Designing a minibinder against a plant COX assembly mitochondrial protein

The surface covered by the binder was a mostly helical face of the COX assembly mitochondrial protein from Mesangiospermae, where nonpolar side chains lay among polar and charged ones. The starting design, a minibinder of 78 residues, rested its first and third helices on this face. All structures and binding effects described here were computational predictions, not measurements.

Target sequence: MEEVGRDRTGCENLQRALSECHQRFGPGATRDAACRHLNRALAECLVSFVCPEESEAVRTLCGSGGTRLKRSQCQQAQLSLSVCISSHQPD

Starting binder sequence: PEEREELKKAMQELKERLARFFLHIFLPPAVIEAAEAGSPSLSSAELEEYESMKERMKDVAKTVLVDIFGEEAAELLA

Modelled complex:
């Protein structure tokens, strides 16, 4: 069976893994906790697809735990990412 | 006072748009249109899968917005 252009993001495996995680647990706090890592991984994957440059800047500047300067740069990167995310629309 | 309610509504609407955008990454547009129109061409199993993915994409979109906008978004999306 051939896939035709559906997974252009590289995130399909994470979506599938999250779906399988949700099938193992009923809705509620247990599922939320058990699947949180996959939910976050998928969120990061999708943001990297939608806003790759802004996502990389946040990853670099906000992941170090940083100085006052890096915290300011992280806030600026987050603003840039928020603008990018807010400007995207499905059609 | 009314500004906070408008901000809450705007944040909720952004979450819904982002969730739909994510949904279109994984599902063909024809499937999404059929499910939202209530088309009888979809089996109940296909509808259940669609609704489950839609819920997951809303959860993922909330995670994105909380990460980007911080605790304010968490309060507005609660």
């Amino acid at each position: 069976m051939e896939e035709v252009g559906r997974d252009r993001t590289g995130c399909e495996n994470l979506q599938r893994a999250l779906s399988e995680c949700h099938q193992r647990f009923g809705p509620g706090a247990t599922r939320d906790a058990a699947c949180r890592h996959l939910n976050r991984a998928l969120a990061e994957c999708l943001v990297s697809f939608v806003c790759p440059e802004e996502s990389e800047a946040v990853r670099t500047l906000c992941g170090s735990g940083g100085t006052r300067l890096k915290r300011s740069q992280c806030q600026q990167a987050q603003l840039s990412l928020s603008v990018c995310i807010s400007s995207h629309q499905p059609d | 006072p009314e500004e906070r309610e408008e901000l809450k509504k705007a944040m909720q609407e952004l979450k819904e748009r982002l969730a739909r955008f994510f949904l279109h990454i994984f599902l063909p547009p024809a499937v999404i249109e059929a499910a939202e129109a209530g088309s009888p061409s979809l089996s109940s199993a296909e509808l259940e899968e669609y609704e489950s993915m839609k819920e997951r994409m809303k959860d993922v979109a909330k995670t994105v917005l909380v990460d980007i906008f911080g605790e304010e978004a968490a309060e507005l999306l609660a």

Each step mutated the binder and was compared with the parent sequence, the best design up to that point. Mutations always came in groups, so the reasons offered for individual residues are inferences.

Step 1 was L14->I + R17->L + V60->L. L14 had rested on target S86, R17 had grazed the target's C-terminal end, and V60 had sat against target L42 and A43. The combination was predicted to be very harmful. No reliable pose emerged, leaving no contacts to explain it, and the starting design remained the parent.

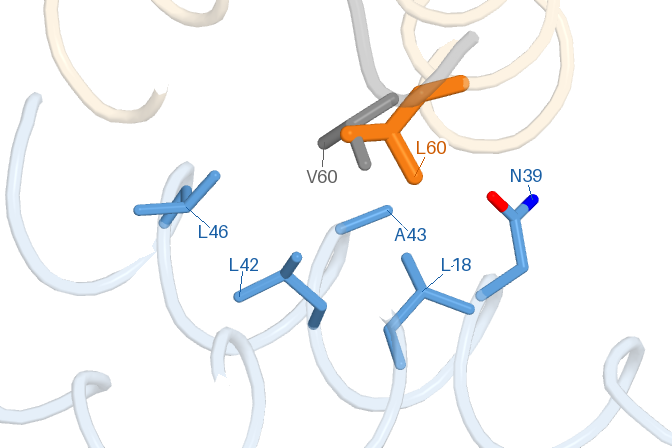
V60->L near target L42 and A43, with the old side chain gray, the new one orange and target residues blue. Throughout, dashed lines are the polar contacts of just the one model drawn; a bond that most other predictions lack is treated as absent in the text.

Step 2 tried F21->L + F69->H. F21 had lain against target V50, H88 and P90, and F69 against target S82. This pair was predicted to be helpful and became the parent sequence. L21 kept V50 and H88, H69 hydrogen-bonded to S82, and binder I25 and M53 reached target L46 and Q15, respectively. The smaller leucine may have let the helix settle, while histidine offered a polar partner to the serine hydroxyl.

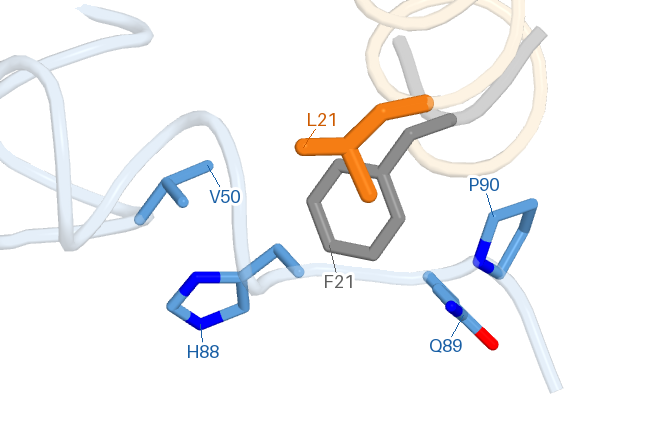
F21->L beside target V50, H88 and P90.

Step 3 introduced L14->Q + H24->F + S39->G. L14 had touched target S86 and H24 target P90, while S39, in a loop, had no lasting contact. The prediction was that these were helpful, and they were carried forward. F24 lay on P90, Q14 and G39 stayed clear of the target, and binder D67 gained a backbone hydrogen bond with target Q78. A nonpolar aromatic face against the proline ring plausibly helped, although binder R17 lost its bond to the target S86 backbone.

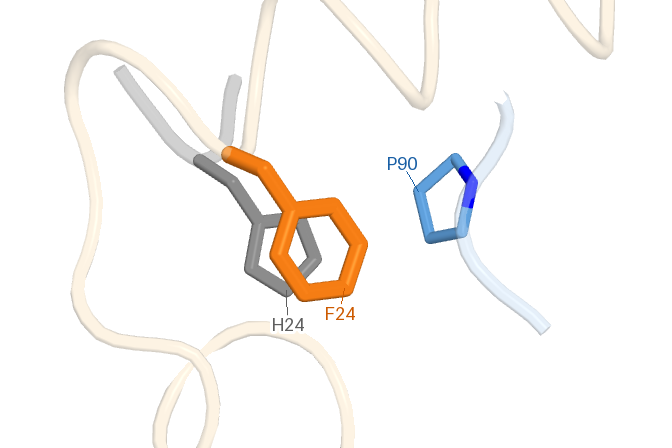
H24->F next to target P90.

In step 4, R17->L + R20->Y + F24->Q replaced arginines that had brushed target Q89 (R17) and P90 and D91 (R20), along with the ring on P90. The set was predicted to be harmful and was dropped. L17 leaned on Q89, but Y20 found no steady partner and Q24 only grazed target R8. Binder L21 also left P90, so uncovering that proline was a likely cost.

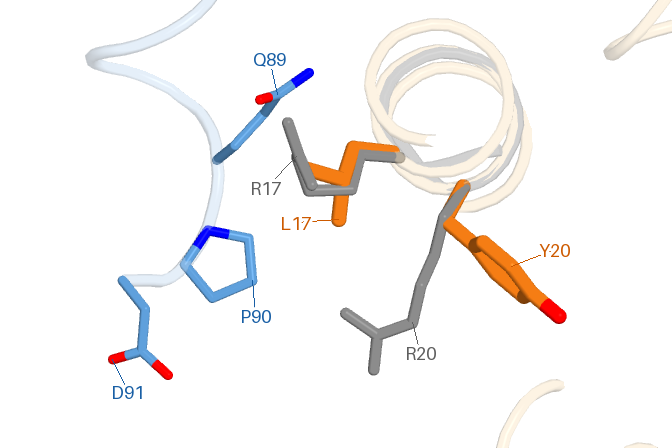
R17->L and R20->Y near target Q89, P90 and D91.

Step 5 combined F24->M + D67->S + H69->L. F24 had covered target P90, D67 had a salt bridge to target R40 and its bond with Q78, and H69 now only skimmed target S82. These mutations were also predicted to be harmful. M24 and L69 made no lasting contact, and S67 barely reached Q78. The loss of the charge pair and of the proline cover could each have mattered.

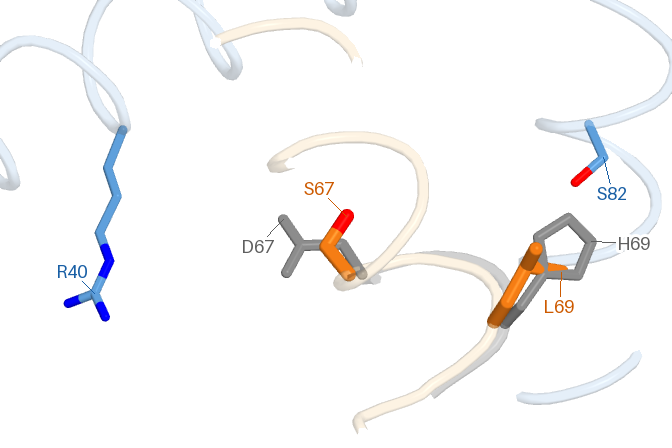
D67->S and H69->L with target R40 and S82.

Step 6, F22->W + V60->H, changed residues that had met target L46 (F22) and target L42 and A43 (V60). It was predicted to be strongly harmful. The binder took a different pose, with W22 on target S82 and H60 just touching target Q78. The larger side chains probably could not fit the original nonpolar patch.

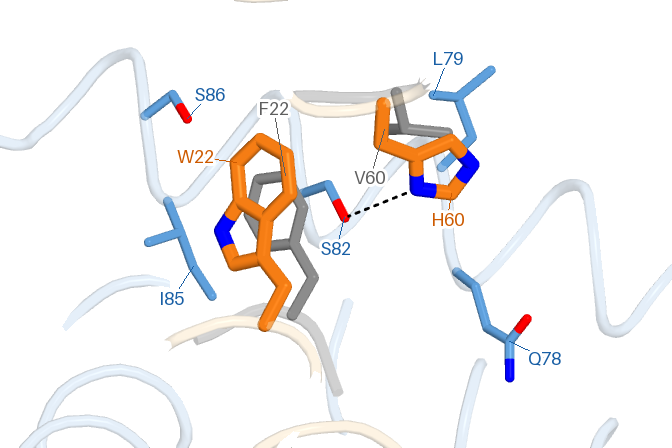
V60->H and F22->W near target Q78 and S82, with the two binders superposed.

Step 7 made R20->Q + F24->Y + F26->W + I68->V. On the target, R20 had brushed P90 and D91, F24 had covered P90, F26 had nestled among C11, E12, Q15 and L46, and I68 had met L81 and S82. The predicted effect was very harmful. W26 and V68 kept the same neighbors, but Q20 and Y24 had no stable contacts, and binder I25 lost L46. Tryptophan may have nudged the first helix away, though the contacts only partly explained so large a drop.

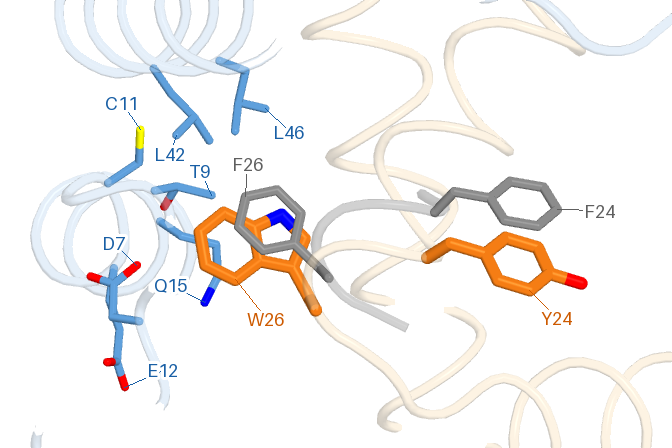
F26->W and F24->Y, shown with target C11, E12, Q15 and L46.

Step 8 was E33->R + K54->R + R56->L + I68->L. E33 and K54 had no steady target partners. R56 had hydrogen-bonded to target Q15 while lying across L18, S19 and H22, and I68 had touched target L81 and S82. Predicted to be helpful, this variant became the parent sequence. L56 kept L18, S19 and H22, L68 met Q78 and L81, and R54 remained free. R33 bonded to the backbone of target D91, and binder R20 to that of P90 and D91. Swapping a negative charge for a positive one probably suited the acidic target end, and leucine could cover L18 without burying a charge.

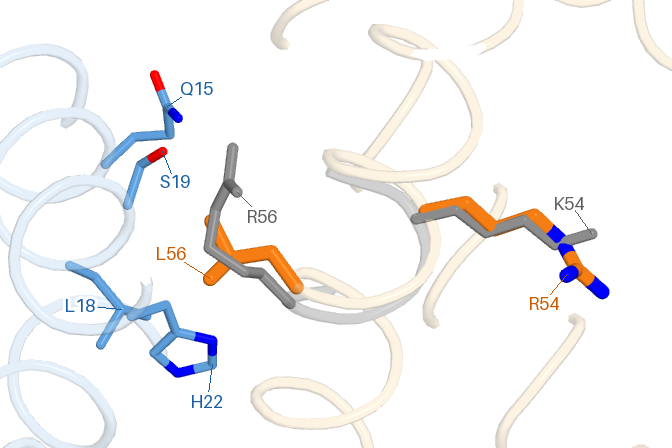
R56->L and K54->R, shown with target Q15, L18, S19 and H22.

Step 9, F24->Y + F26->Y, added hydroxyls to the ring on target P90 and the ring among target C11, E12, Q15 and L46. This was predicted to be harmful. Y24 stayed on P90 and Y26 bonded to the C11 backbone, but Y26 lost E12, and binder R20 and R33 let go of D91. The new bond apparently did not repay the disturbance.

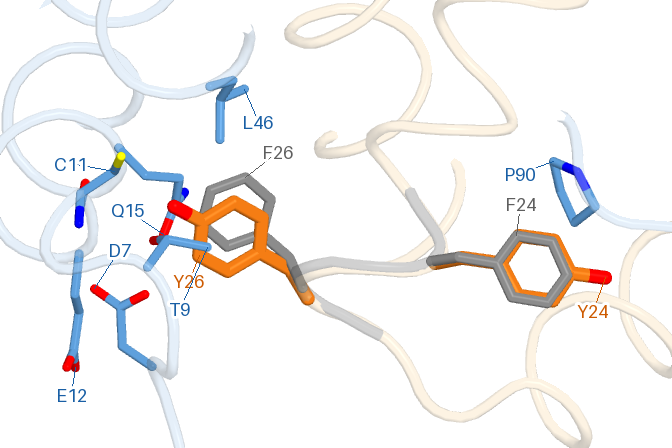
F26->Y and F24->Y with target C11, Q15, L46 and P90.

Step 10 paired L21->F + L56->Q. L21 had touched target V50, H88 and P90, and L56 target L18, S19 and H22. The result was predicted to be severely harmful. Q56 kept those neighbors and bonded to target Q15, but F21 and binder F24 lost P90, and binder R20 lost its backbone bonds. Binder D59 also came near the like-charged target D32. The bulkier F21 may have displaced the target's tail, consistent with step 2.

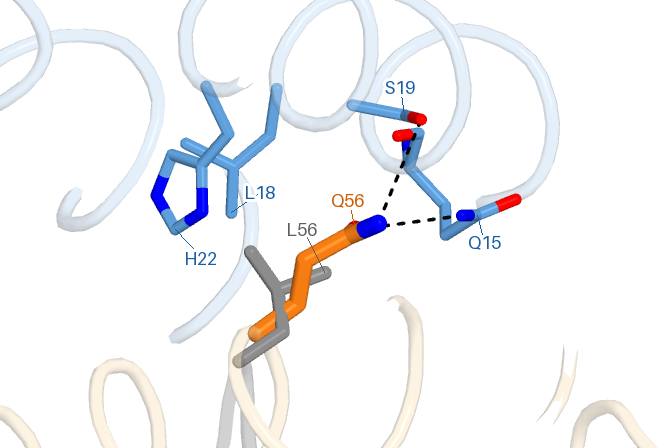
L56->Q among target Q15, L18, S19 and H22.

Step 11 tested F22->V + F24->Y + I25->Y + V64->N. Their target partners had been L46 for F22, P90 for F24, L46 and F49 for I25, and A43 and V47 for V64. Together they were predicted to be very harmful, and no dependable pose was found. Reshaping the nonpolar center while putting a polar amide into it was a plausible cause.

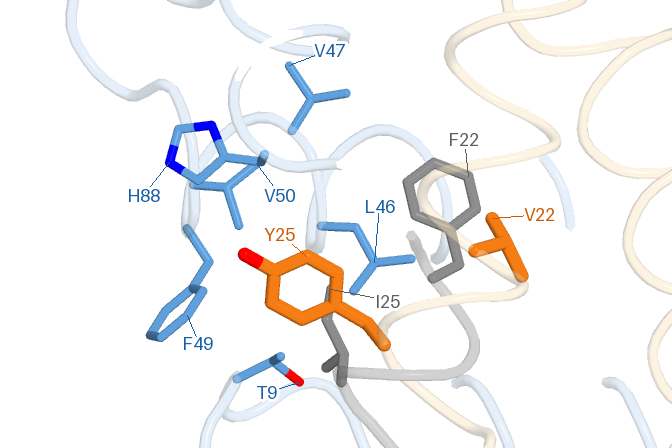
I25->Y and F22->V near target L46, F49 and V50.

Step 12 brought in D59->T + V60->I + T63->Y + V64->F. D59 had touched target H22 and formed a salt bridge with R31, while T63 had bonded to target N39 and rested on R40 and A43. The valines had covered target L42, A43 and V47. The set was predicted to be highly harmful. I60 additionally reached target L18, F64 reached target L81 and I85, and Y63 bonded to target D32, but the R31 bridge and N39 bond vanished. Extra bulk seemed a poor trade for those polar pairings.

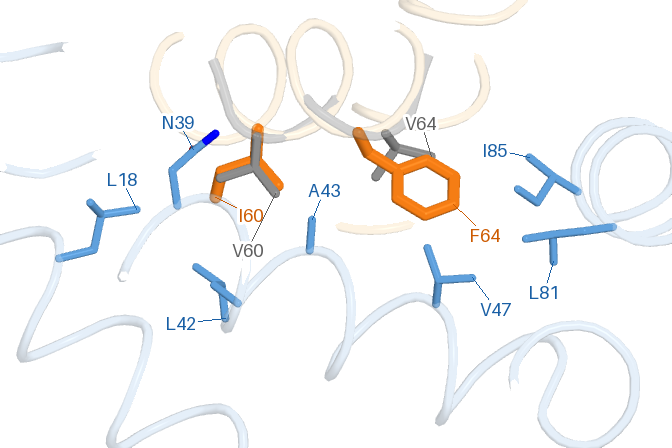
V60->I and V64->F against target L42, A43, V47 and I85.

In step 13, R20->N + M53->T shortened the arginine bonded to the target P90 and D91 backbone and the methionine resting on target Q15. The pair was predicted to be very harmful. N20 made no steady contact, T53 hardly reached Q15, and binder R33 lost D91 too. Both positions probably needed their reach.

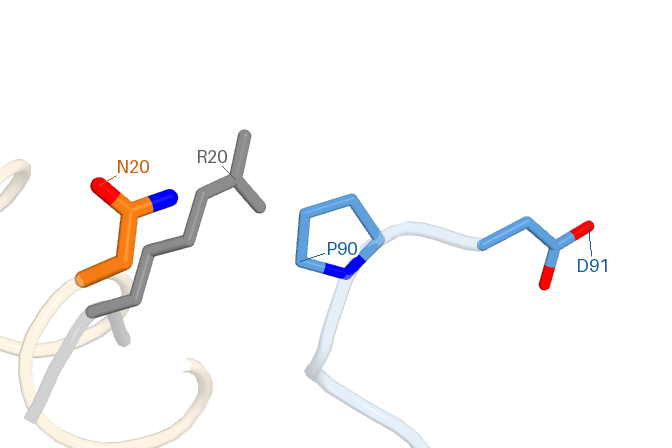
R20->N near target P90 and D91.

Step 14 was R20->H + L56->V + L68->Y. R20 had held the target's tail, L56 had spanned target L18, S19 and H22, and L68 had met target Q78 and L81. A strongly harmful effect was predicted. H20 only grazed P90, V56 lost S19, and Y68 traded Q78 for target I85. A new bond from binder Q14 to target S86 apparently could not offset the shorter side chains at 20 and 56.

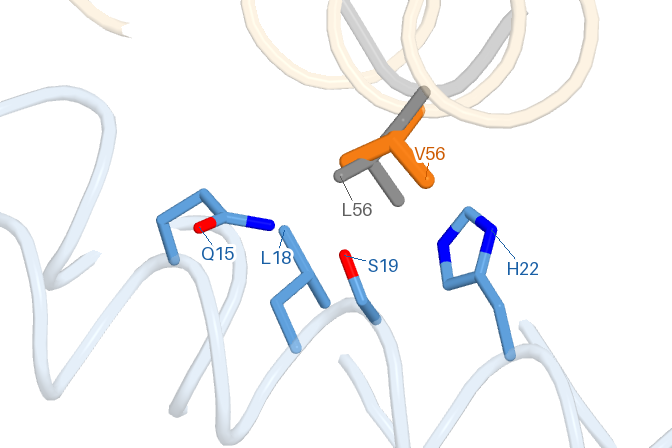
L56->V beside target L18, S19 and H22.

Step 15 applied M53->Q + L56->Y + V64->W + L68->G along the third helix, where the old residues had covered target Q15, the L18 patch, A43 and V47, and Q78 and L81, respectively. It was predicted to be severely harmful, and the pose was too uncertain to read. Tryptophan may have crowded the interface, while glycine removed a packing side chain and tends to weaken helices.

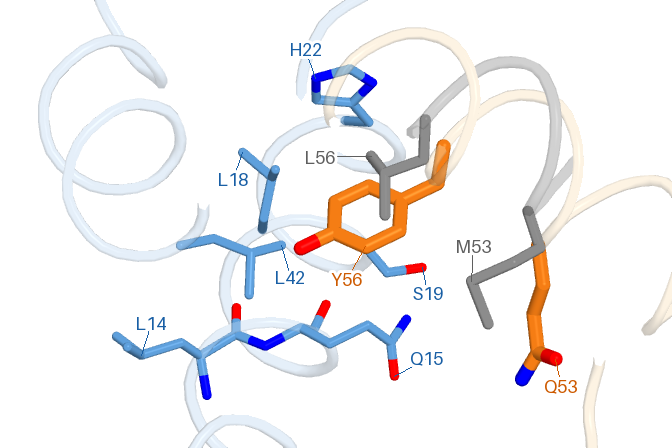
L56->Y and M53->Q near target Q15, L18 and H22, superposed on the parent's pose.

Step 16 used L21->K + R33->P + V60->I. L21 had sat among target V50, H88 and P90, R33 had bonded to target D91, and V60 had met target L42 and A43. The prediction was again very harmful. I60 added target L18 and N39, but K21 lost P90, P33 had no lasting contact, and binder R20 released the tail. Lysine likely suited the V50 patch poorly, and proline could not replace arginine's hydrogen bond.

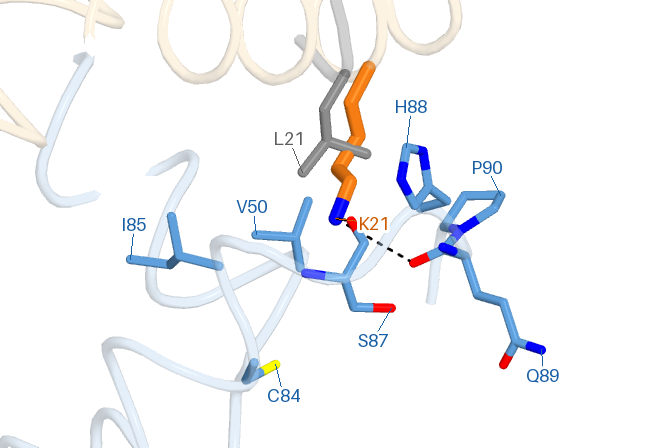
L21->K with target V50, H88 and P90.

Step 17 made F22->V + L56->K + D59->L + D67->Y. F22 had touched target L46, L56 had covered the target L18 patch, and the aspartates had paired with target R31 and R40. This was predicted to be highly harmful. V22 kept L46 and K56 bonded to target S19, but L59 only skimmed target H22 and N39, and Y67 moved to target V58. Losing the salt bridges was the likeliest cost, alongside binder R20's hold on the tail.

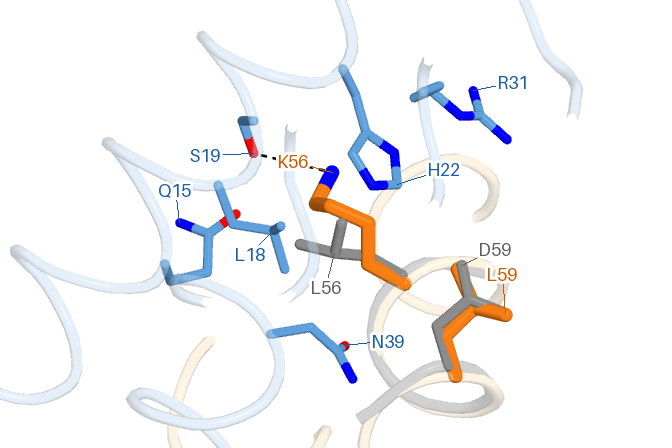
L56->K and D59->L near target S19, H22 and R31.

Step 18, L21->V + M57->K, altered the leucine among target V50, H88 and P90 and a methionine that had lightly touched target Q15, L42 and L46. These were predicted to be very harmful. K57 bonded to Q15 and lay on L46, while V21 lost V50, and binder R20 and R33 lost the tail. Valine was probably too short, and lysine brought a charge to a nonpolar spot.

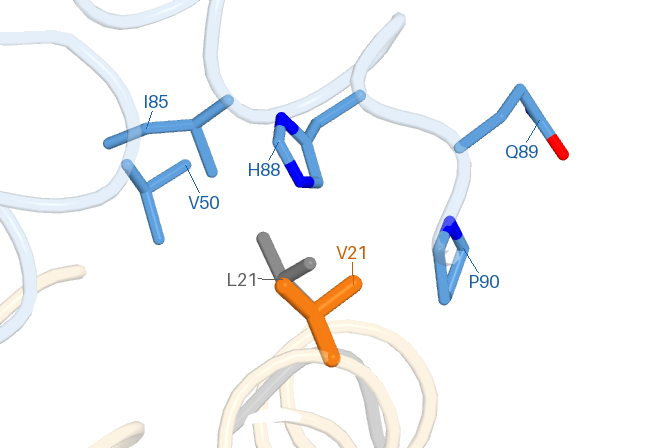
L21->V near target V50, H88 and P90.

Step 19 combined R20->Y + L21->F + M53->Y + V60->Y. The old residues had engaged the target's tail, V50 with H88 and P90, Q15, and L42 with A43, respectively. The variant was predicted to be severely harmful. No trustworthy pose remained, so crowding by the aromatic rings was only a guess.

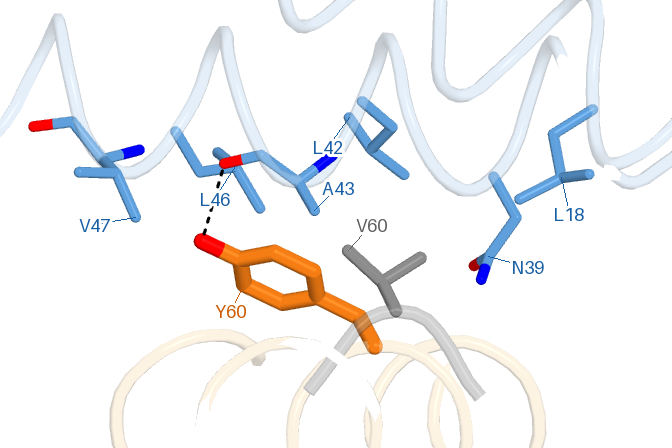
V60->Y near target L42, A43 and L46.

The best design was the parent sequence from step 8, which also carried the mutations of steps 2 and 3. It was predicted to bind far better than the start, with a confidently modelled interface.

Final binder sequence: PEEREELKKAMQEQKERLARLFLFIFLPPAVIRAAEAGGPSLSSAELEEYESMRELMKDVAKTVLVDLHGEEAAELLA

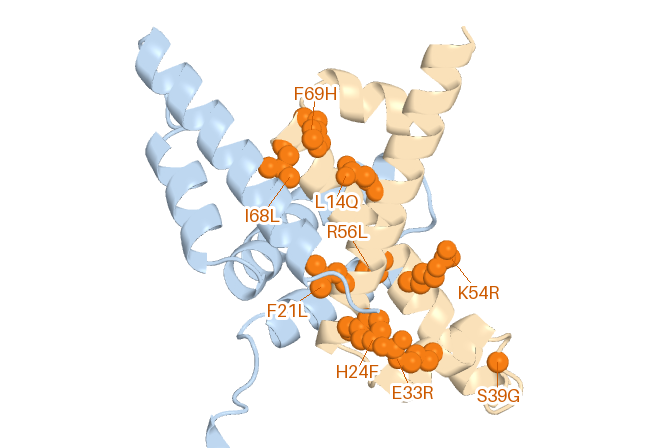
The final complex, with the target pale blue, the binder pale orange and side chains that differ from the start as orange spheres.

Overall, the predictions favored a closely fitted nonpolar center. Binder F22, I25 and F26 covered target L46, and the small V60 and V64 sat against target L42, A43 and V47. Leucine was favored at binder positions 21, 56 and 68, facing target V50, L18 and L81, with F24 on target P90 and M53 on target Q15. Around this center, the predictions favored binder arginines at 20 and 33 for the target's C-terminal backbone, aspartates at 59 and 67 for target R31 and R40, and T63 for target N39.

The changes to avoid, according to the predictions, were enlarging binder positions 60 or 64, replacing the phenylalanines at 22, 24 or 26, changing the size or polarity of L21 or L56, and removing the arginines or aspartates at the rim. These preferences came from grouped mutations, but they repeatedly suggested that a new contact was not worth disturbing the existing fit.